The target is a DUF2203 domain-containing protein from a Chloroflexota bacterium, and the binder is a nanobody of 122 residues. Residues are numbered sequentially along each chain shown.

Target sequence: MPRRFSREEADALLPEIAPHLTQLRDLKHQNDETRSAVDDLQSTLKGNGHGLDVDMARLSRALQSTGAAINGLIERVTSLGVEVKDLELGLVDFRGERDGREIYLCWKLGEERVAFWHELNAGYASRQPLD

Starting nanobody, the first parent sequence: EVQLQASGGGLVQAGGSLRLSCAASGSISSLYIMAWYRQSPGKERELVAKSFRKSTNYADSVKGRFTISNDAAKNTVDLQMNSLKPEDTAVYYCNARDLLVPASPGGRGNVWGQGTQVTVSS

This is the structural model for those sequences.
Amino acid sequence: MPRRFSREEADALLPEIAPHLTQLRDLKHQNDETRSAVDDLQSTLKGNGHGLDVDMARLSRALQSTGAAINGLIERVTSLGVEVKDLELGLVDFRGERDGREIYLCWKLGEERVAFWHELNAGYASRQPLD
Amino acid sequence: EVQLQASGGGLVQAGGSLRLSCAASGSISSLYIMAWYRQSPGKERELVAKSFRKSTNYADSVKGRFTISNDAAKNTVDLQMNSLKPEDTAVYYCNARDLLVPASPGGRGNVWGQGTQVTVSS
């Protein structure tokens, strides 16, 4: 059974998860840069076909290393019962309850406290204030 | 590049069971959120179940009756559906969303399989 959070319980986790989400956003940016470099190199290989295998192997290892770090941090956050939804925004959801039904309490990096919610089949764009 | 194929649908009597499978034709990393949705005629597509790593989420209408799981041997994400009811009749779709891509409806990193029909007769 997934953990259900009150607003107060979710707020209490923010000091622990915010640093992890900041690291995840930084790693996501690093992954984007490495991915862009791979795409550029693949375009060169399609037009050339020579001499870039060492560079491709290095970039592939960097992607694997960044992926492993991302996986580890996501595991730390999700082990607390928190659901990671977007790495760029640092967006997470906490399962909560409202009017007898399950909902998501919604928070992202930069927000002082848990102040929003949305339906399970909805997301960040449709979230509503808790108050 | 990931492609999804849903299968296992069919006609079943109320109270019966079916197992749906979502086979992936590419590498599904632990950074993908896997989900099953369903759609009845004239209704919006609704979430049935989703799985991310060790976390699962179920719609209230199916909780306790449906189970989402991985089958590593077949590289599938399965939906075991027990105690089926006529209201479970729908086209079932599997979905994979890449967490490395920002969340948006129908955006990059969202992959949908073709649906599989489930019909539950009374």

Everything here is computed, not measured: the structures are predictions, and each verdict comes from a model's scoring of the interface, not from an assay.

The first mutant, L31K+R53Q+P102R, is predicted to diminish binding by a large margin. In the parent sequence, L31 in CDR1 lies against I70 on a target helix, and P102 in CDR3 only grazes D86. R53 in CDR2 does more: it hydrogen-bonds to N71, both side chain and backbone, forms a salt bridge with E75 and rests against I74. The model finds no reliable placement for the mutant. A likely reason is that Q53 has no charge to offer E75, though the three mutations can't be separated. The parent sequence stays as it was.

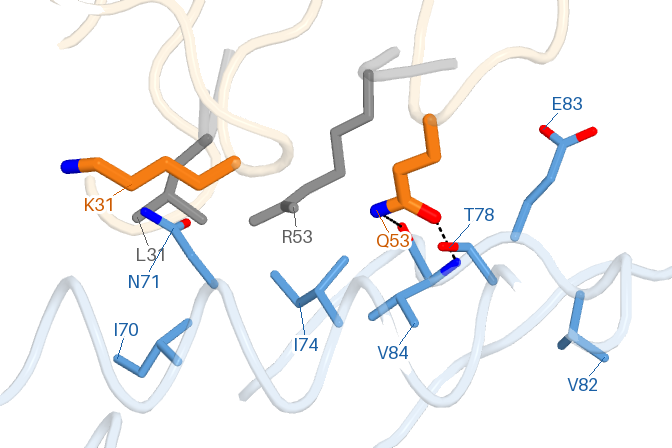
R53Q and L31K in close-up, with the old side chains in gray, the new ones in orange and target residues including I70, N71 and I74 in blue. Only one of the repeated predictions is pictured each time, with dashes for its possible hydrogen bonds; only those that persist from model to model count as bonds in the text.

R53K+L100Q keeps a positive charge at position 53, but it too comes out behind in the prediction, and its binding pose is uncertain. L100, in CDR3, sits loosely near K28, N31, I70 and L87 of the target. Lysine could still attract E75, but it has fewer hydrogen-bonding groups than arginine, which may matter beside N71. L100Q also swaps a nonpolar side chain for a polar one, so the blame can't be assigned. Neither mutation is kept.

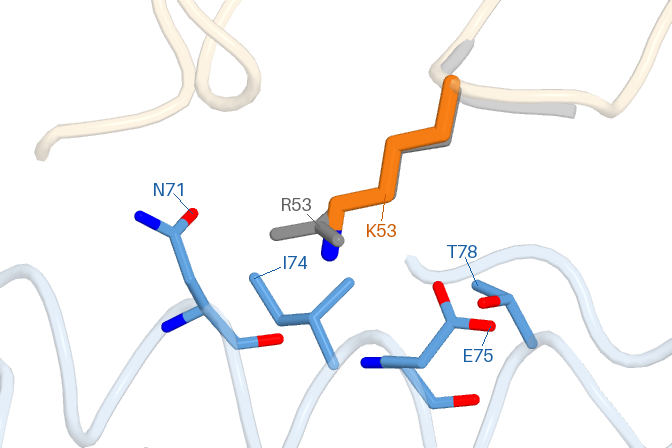
R53K laid onto the earlier design's pose, with N71, I74, E75 and T78 of the target.

R53V, on its own, is predicted to be severely damaging. This mutant isolates position 53. Valine could still touch I74, but it can neither pair with E75 nor hydrogen-bond to N71 through its side chain. Losing that polar network is the probable cause, and the model no longer places the binder with confidence. R53 remains.

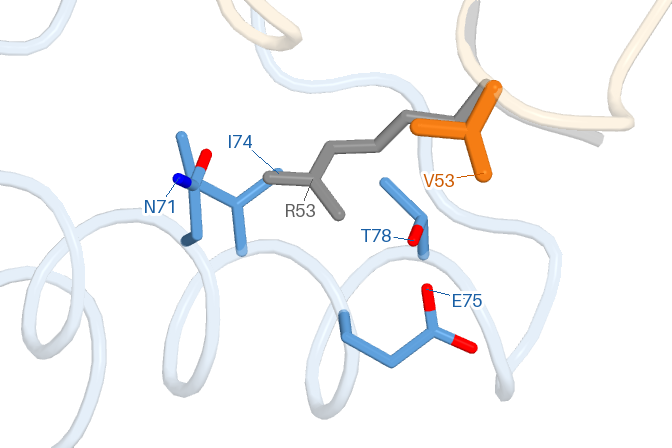
R53V laid onto the earlier design's pose, with N71, I74, E75 and T78 of the target.

I33F+F52W+S55A is less likely to bind, by the model. In the parent sequence, F52 in CDR2 packs against I74 of the target, while I33 in CDR1 and S55 in CDR2 make only marginal contact with V84 and E83. Two of the changes add aromatic bulk, which may fit poorly here, but the mutant has no dependable pose to show which one matters. All three are dropped.

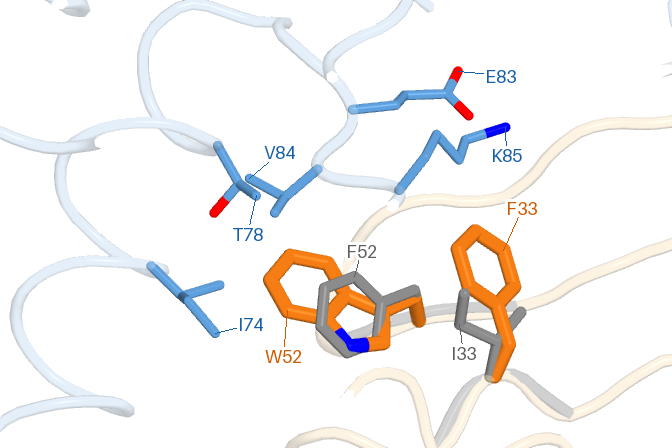
F52W and I33F laid onto the earlier design's pose, with target residues including I74, E83 and V84.

L31F+L100M+P102V is predicted to boost binding. F31 now reaches N71 and I74 as well as I70, M100 settles against N31 and I70, and V102 touches E88. The backbone hydrogen bond from A103 to D86 disappears. The larger nonpolar surface facing the helix probably helps, although the gain belongs to the three mutations together. All three enter the parent sequence.

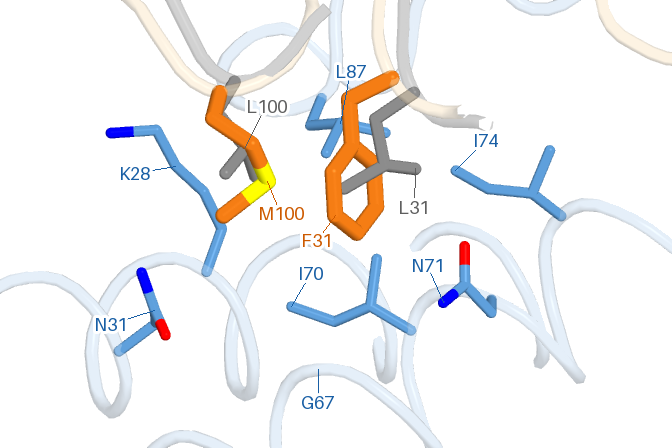
L100M and L31F in close-up, with target residues including N31, I70, N71 and I74.

R53F+N57D+Y58Q is expected to reduce affinity greatly. N57, in CDR2, hydrogen-bonds to R95 and Y104 on the target's strands, and Y58 sits at the edge near E102. Phenylalanine at 53 is nonpolar and cannot replace the salt bridge to E75, a plausible reason for the loss. Aspartate at 57 could in principle attract R95, so its share is unclear, and the model offers no firm pose to settle it. The parent sequence is unchanged.

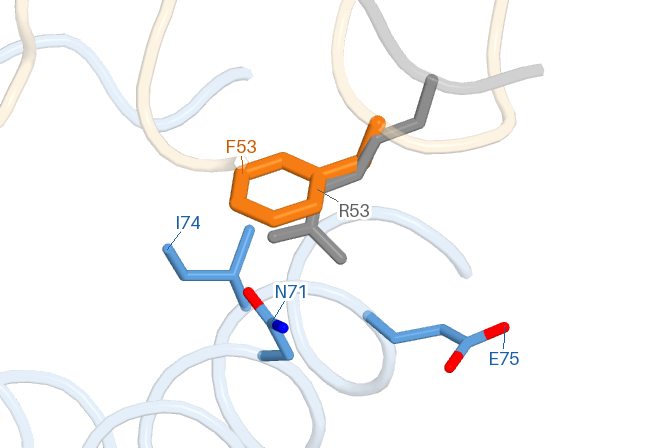
R53F in close-up, with N71, I74 and E75 of the target.

N57V comes out ahead in the prediction. The listed contacts don't explain why: V57 still packs against R95, but the hydrogen bonds to R95 and Y104 are gone. So are a backbone hydrogen bond from the binder's R45 to N121, R97's bond to the backbone of K85, and L99's contact with V84. A nonpolar side chain is evidently acceptable to the model here. V57 joins the parent sequence.

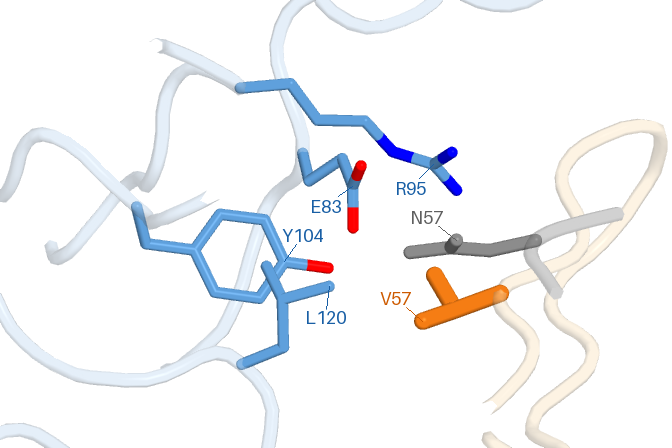
N57V in close-up, with E83, R95, Y104 and L120 of the target.

V57I, one methylene larger, is predicted to be damaging. I57 touches more of the target than V57 did, adding Y104 and L120 to R95, while V102 loses its contact with E88. More contact does not mean a better prediction here; the extra bulk may be hard to accommodate. V57 stays.

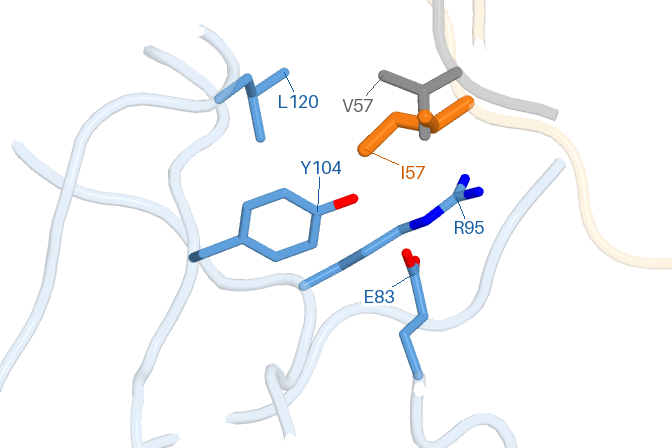
V57I in close-up, with E83, R95, Y104 and L120 of the target.

F31W+S55T+M100R is much less likely to bind, by the model, which can't position the mutant reliably. F31 lies against I70, N71 and I74, and M100 against N31 and I70, while S55 is only near E83 and R95. Arginine at 100 puts a charge where a nonpolar side chain had met I70, which may be costly. Whether tryptophan at 31 or threonine at 55 also hurts can't be told from this combination. None is carried forward.

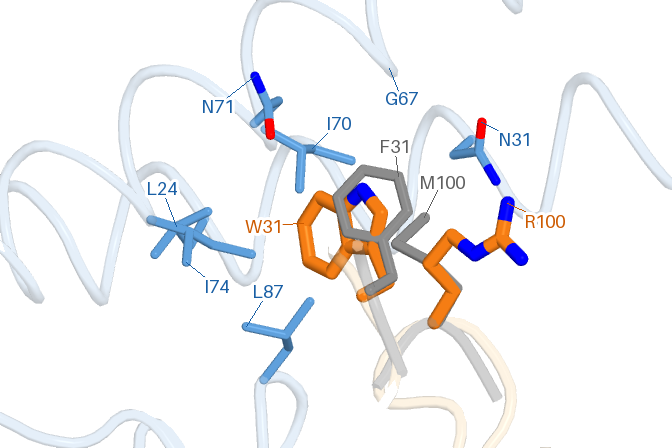
M100R and F31W laid onto the earlier design's pose, with target residues including N31, I70, N71 and I74.

F52T is predicted to be highly damaging. In the parent sequence F52 packs against I74 and T78 of the target helix. In the mutant the binder shifts to a different pose, where T52 lies against the target's E33 instead. Threonine is smaller and more polar, so it probably gives up the nonpolar contact that helps hold the original arrangement. F52 is retained.

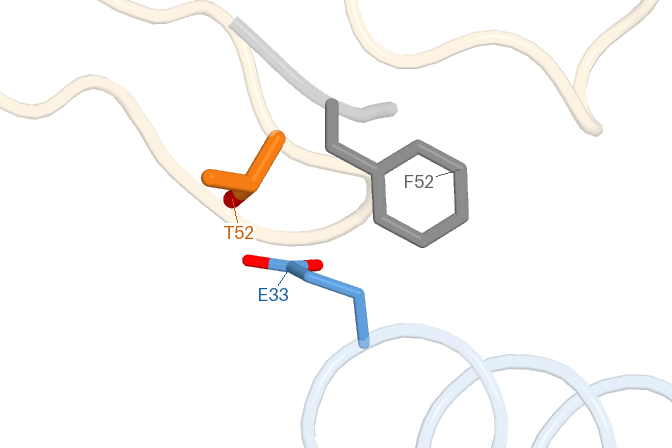
F52T, with the old binder laid onto the new pose and E33 of the target shown.

F31K+V57F+M100F is expected to reduce affinity sharply, and its pose can't be trusted. Lysine replaces an aromatic ring that packs on I70, N71 and I74; phenylalanine takes over from V57 beside R95 and from M100 beside N31 and I70. Placing a charge against the nonpolar side chains of I70 and I74 is a reasonable suspect, but the two bulky replacements may contribute. The parent sequence holds.

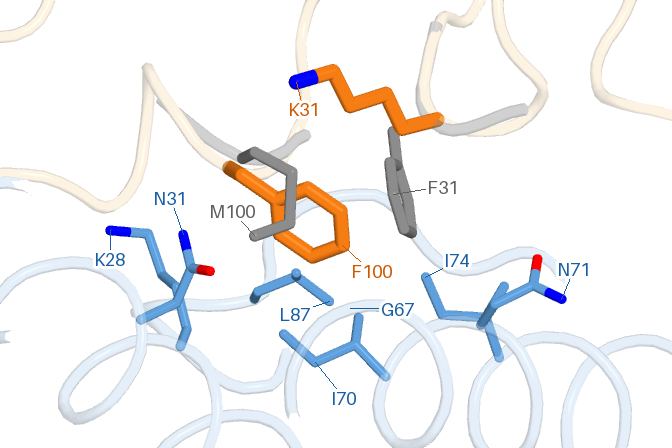
M100F and F31K laid onto the earlier design's pose, with target residues including N31, I70, N71 and I74.

F31E+I33R is predicted to diminish binding strongly. The binder adopts another pose, in which E31 comes only loosely near the target's R58 and R33 forms a salt bridge with the target's E33. That new ionic pair evidently doesn't compensate, perhaps because F31's nonpolar contacts with I70 and I74 are gone. The two mutations can't be judged apart, and neither is kept.

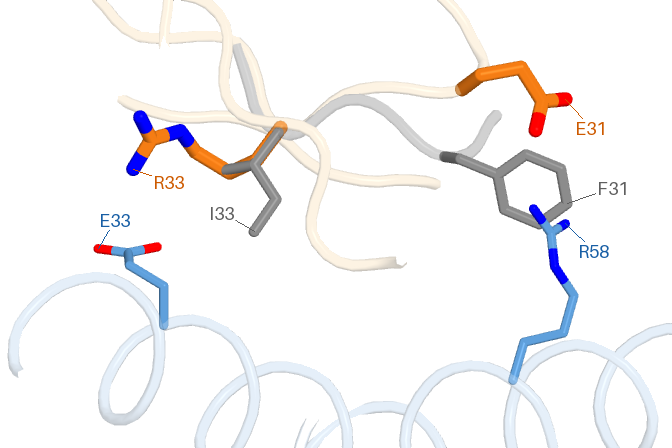
F31E and I33R, with the old binder laid onto the new pose and E33 and R58 of the target shown.

A103G is predicted to be advantageous. A103, in CDR3, has no lasting contact with the target, and G103 only comes close to K28 and E88. The changes are mostly in its neighbors: R97 regains its hydrogen bond to the backbone of K85, V102 makes a backbone hydrogen bond to K28, and S104 also bonds to K28, while V102 gives up its packing on E88. Glycine's small size may let the loop settle this way. G103 becomes part of the parent sequence.

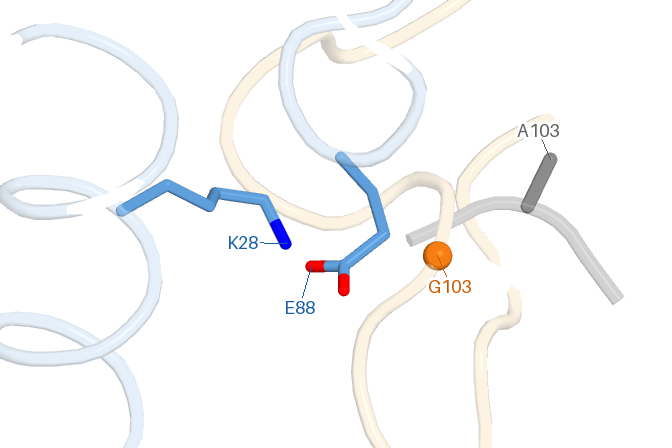
A103G, with the old binder laid onto the new pose and K28 and E88 of the target shown.

V57F+L99D falls far behind the parent sequence in the prediction. L99, in CDR3, packs against K85 and L87 of the target, and V57 against R95. Aspartate is charged and shorter, so it would give up leucine's nonpolar contact with L87, a likely problem. V57F could also be at fault, and the mutant's uncertain pose doesn't help to decide. Both positions revert.

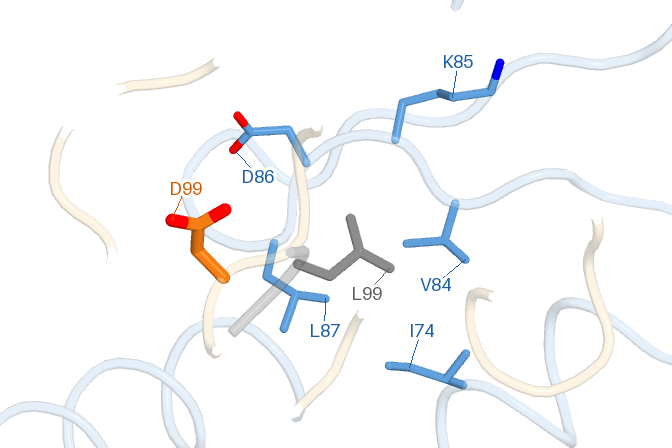
L99D in close-up, with target residues including V84, K85, D86 and L87.

S30T+R97W is more likely to bind, by the model, despite visible losses. S30's hydrogen bond to N71 gives way to mere proximity from T30, and R97's salt bridge with D86 disappears, although W97 still hydrogen-bonds to the backbone of K85. Elsewhere, S104 gains a hydrogen bond to R35, and the binder's K63 no longer crowds the like-charged R95. Those two shifts may help, but the contacts don't show which mutation deserves the credit. Both are carried forward.

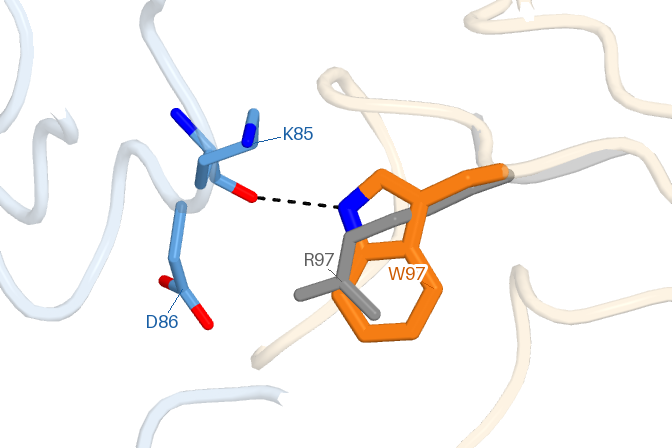
R97W in close-up, with K85 and D86 of the target.

F31G is predicted to be severely damaging. F31 packs on G67, I70, N71 and I74, whereas G31 has no stable contact with the target. T30 picks up a hydrogen bond to N71, but that doesn't rescue the mutant. With nothing else changed, the loss of the aromatic side chain is the natural explanation. F31 stays.

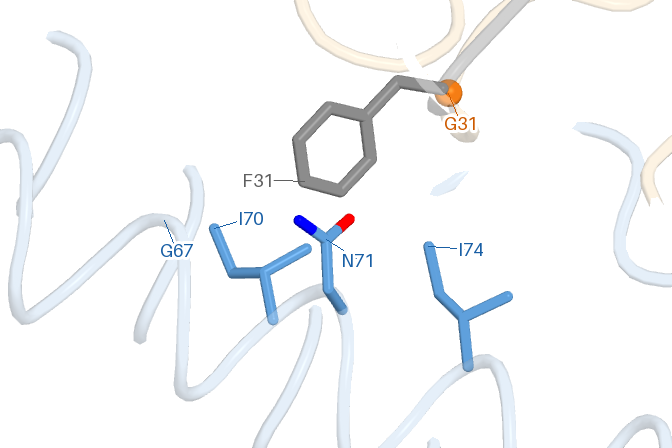
F31G in close-up, with G67, I70, N71 and I74 of the target.

The overall best is therefore the parent sequence carrying S30T, L31F, N57V, R97W, L100M, P102V and A103G. It is predicted to bind far better than the starting nanobody, with a confidently modelled interface.

Best design: EVQLQASGGGLVQAGGSLRLSCAASGSISTFYIMAWYRQSPGKERELVAKSFRKSTVYADSVKGRFTISNDAAKNTVDLQMNSLKPEDTAVYYCNAWDLMVVGSPGGRGNVWGQGTQVTVSS

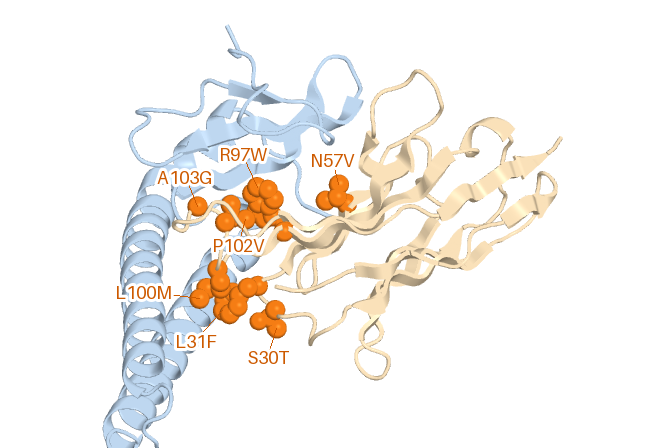
The whole complex, with the target in pale blue, the binder in pale orange and the side chains that differ from the start as orange spheres.

For this target, the predictions favor a nonpolar, aromatic contact with the helix around I70 and I74, backed by one well-placed positive charge. Position 31 wants phenylalanine: glycine alone is heavily penalized, and lysine, glutamate and tryptophan appear only in losing combinations. Position 52 also favors phenylalanine, with threonine clearly worse by itself and tryptophan doubtful. Position 53 wants arginine, which serves N71 and E75 together; valine fails alone, and lysine, glutamine and phenylalanine fail in company.

Beside R95, position 57 favors a compact nonpolar side chain. Valine is preferred to both asparagine and isoleucine, so extra bulk is best avoided. In CDR3, leucine at 99 suits the patch around V84 and L87, and an acid there looks risky, though it was tried only alongside V57F. Methionine at 100 and valine at 102 arrived with L31F, and tryptophan at 97 with S30T, so their separate merits remain open. Glycine at 103 is favored on its own evidence, and it leaves S104 free to hydrogen-bond with K28, D32 and R35 in the best design.

K63 forms a salt bridge with E102 and seems worth keeping, though it was never varied. K50 near K85 and D60 near E102 place like charges close together, and remain untested places to look for improvement.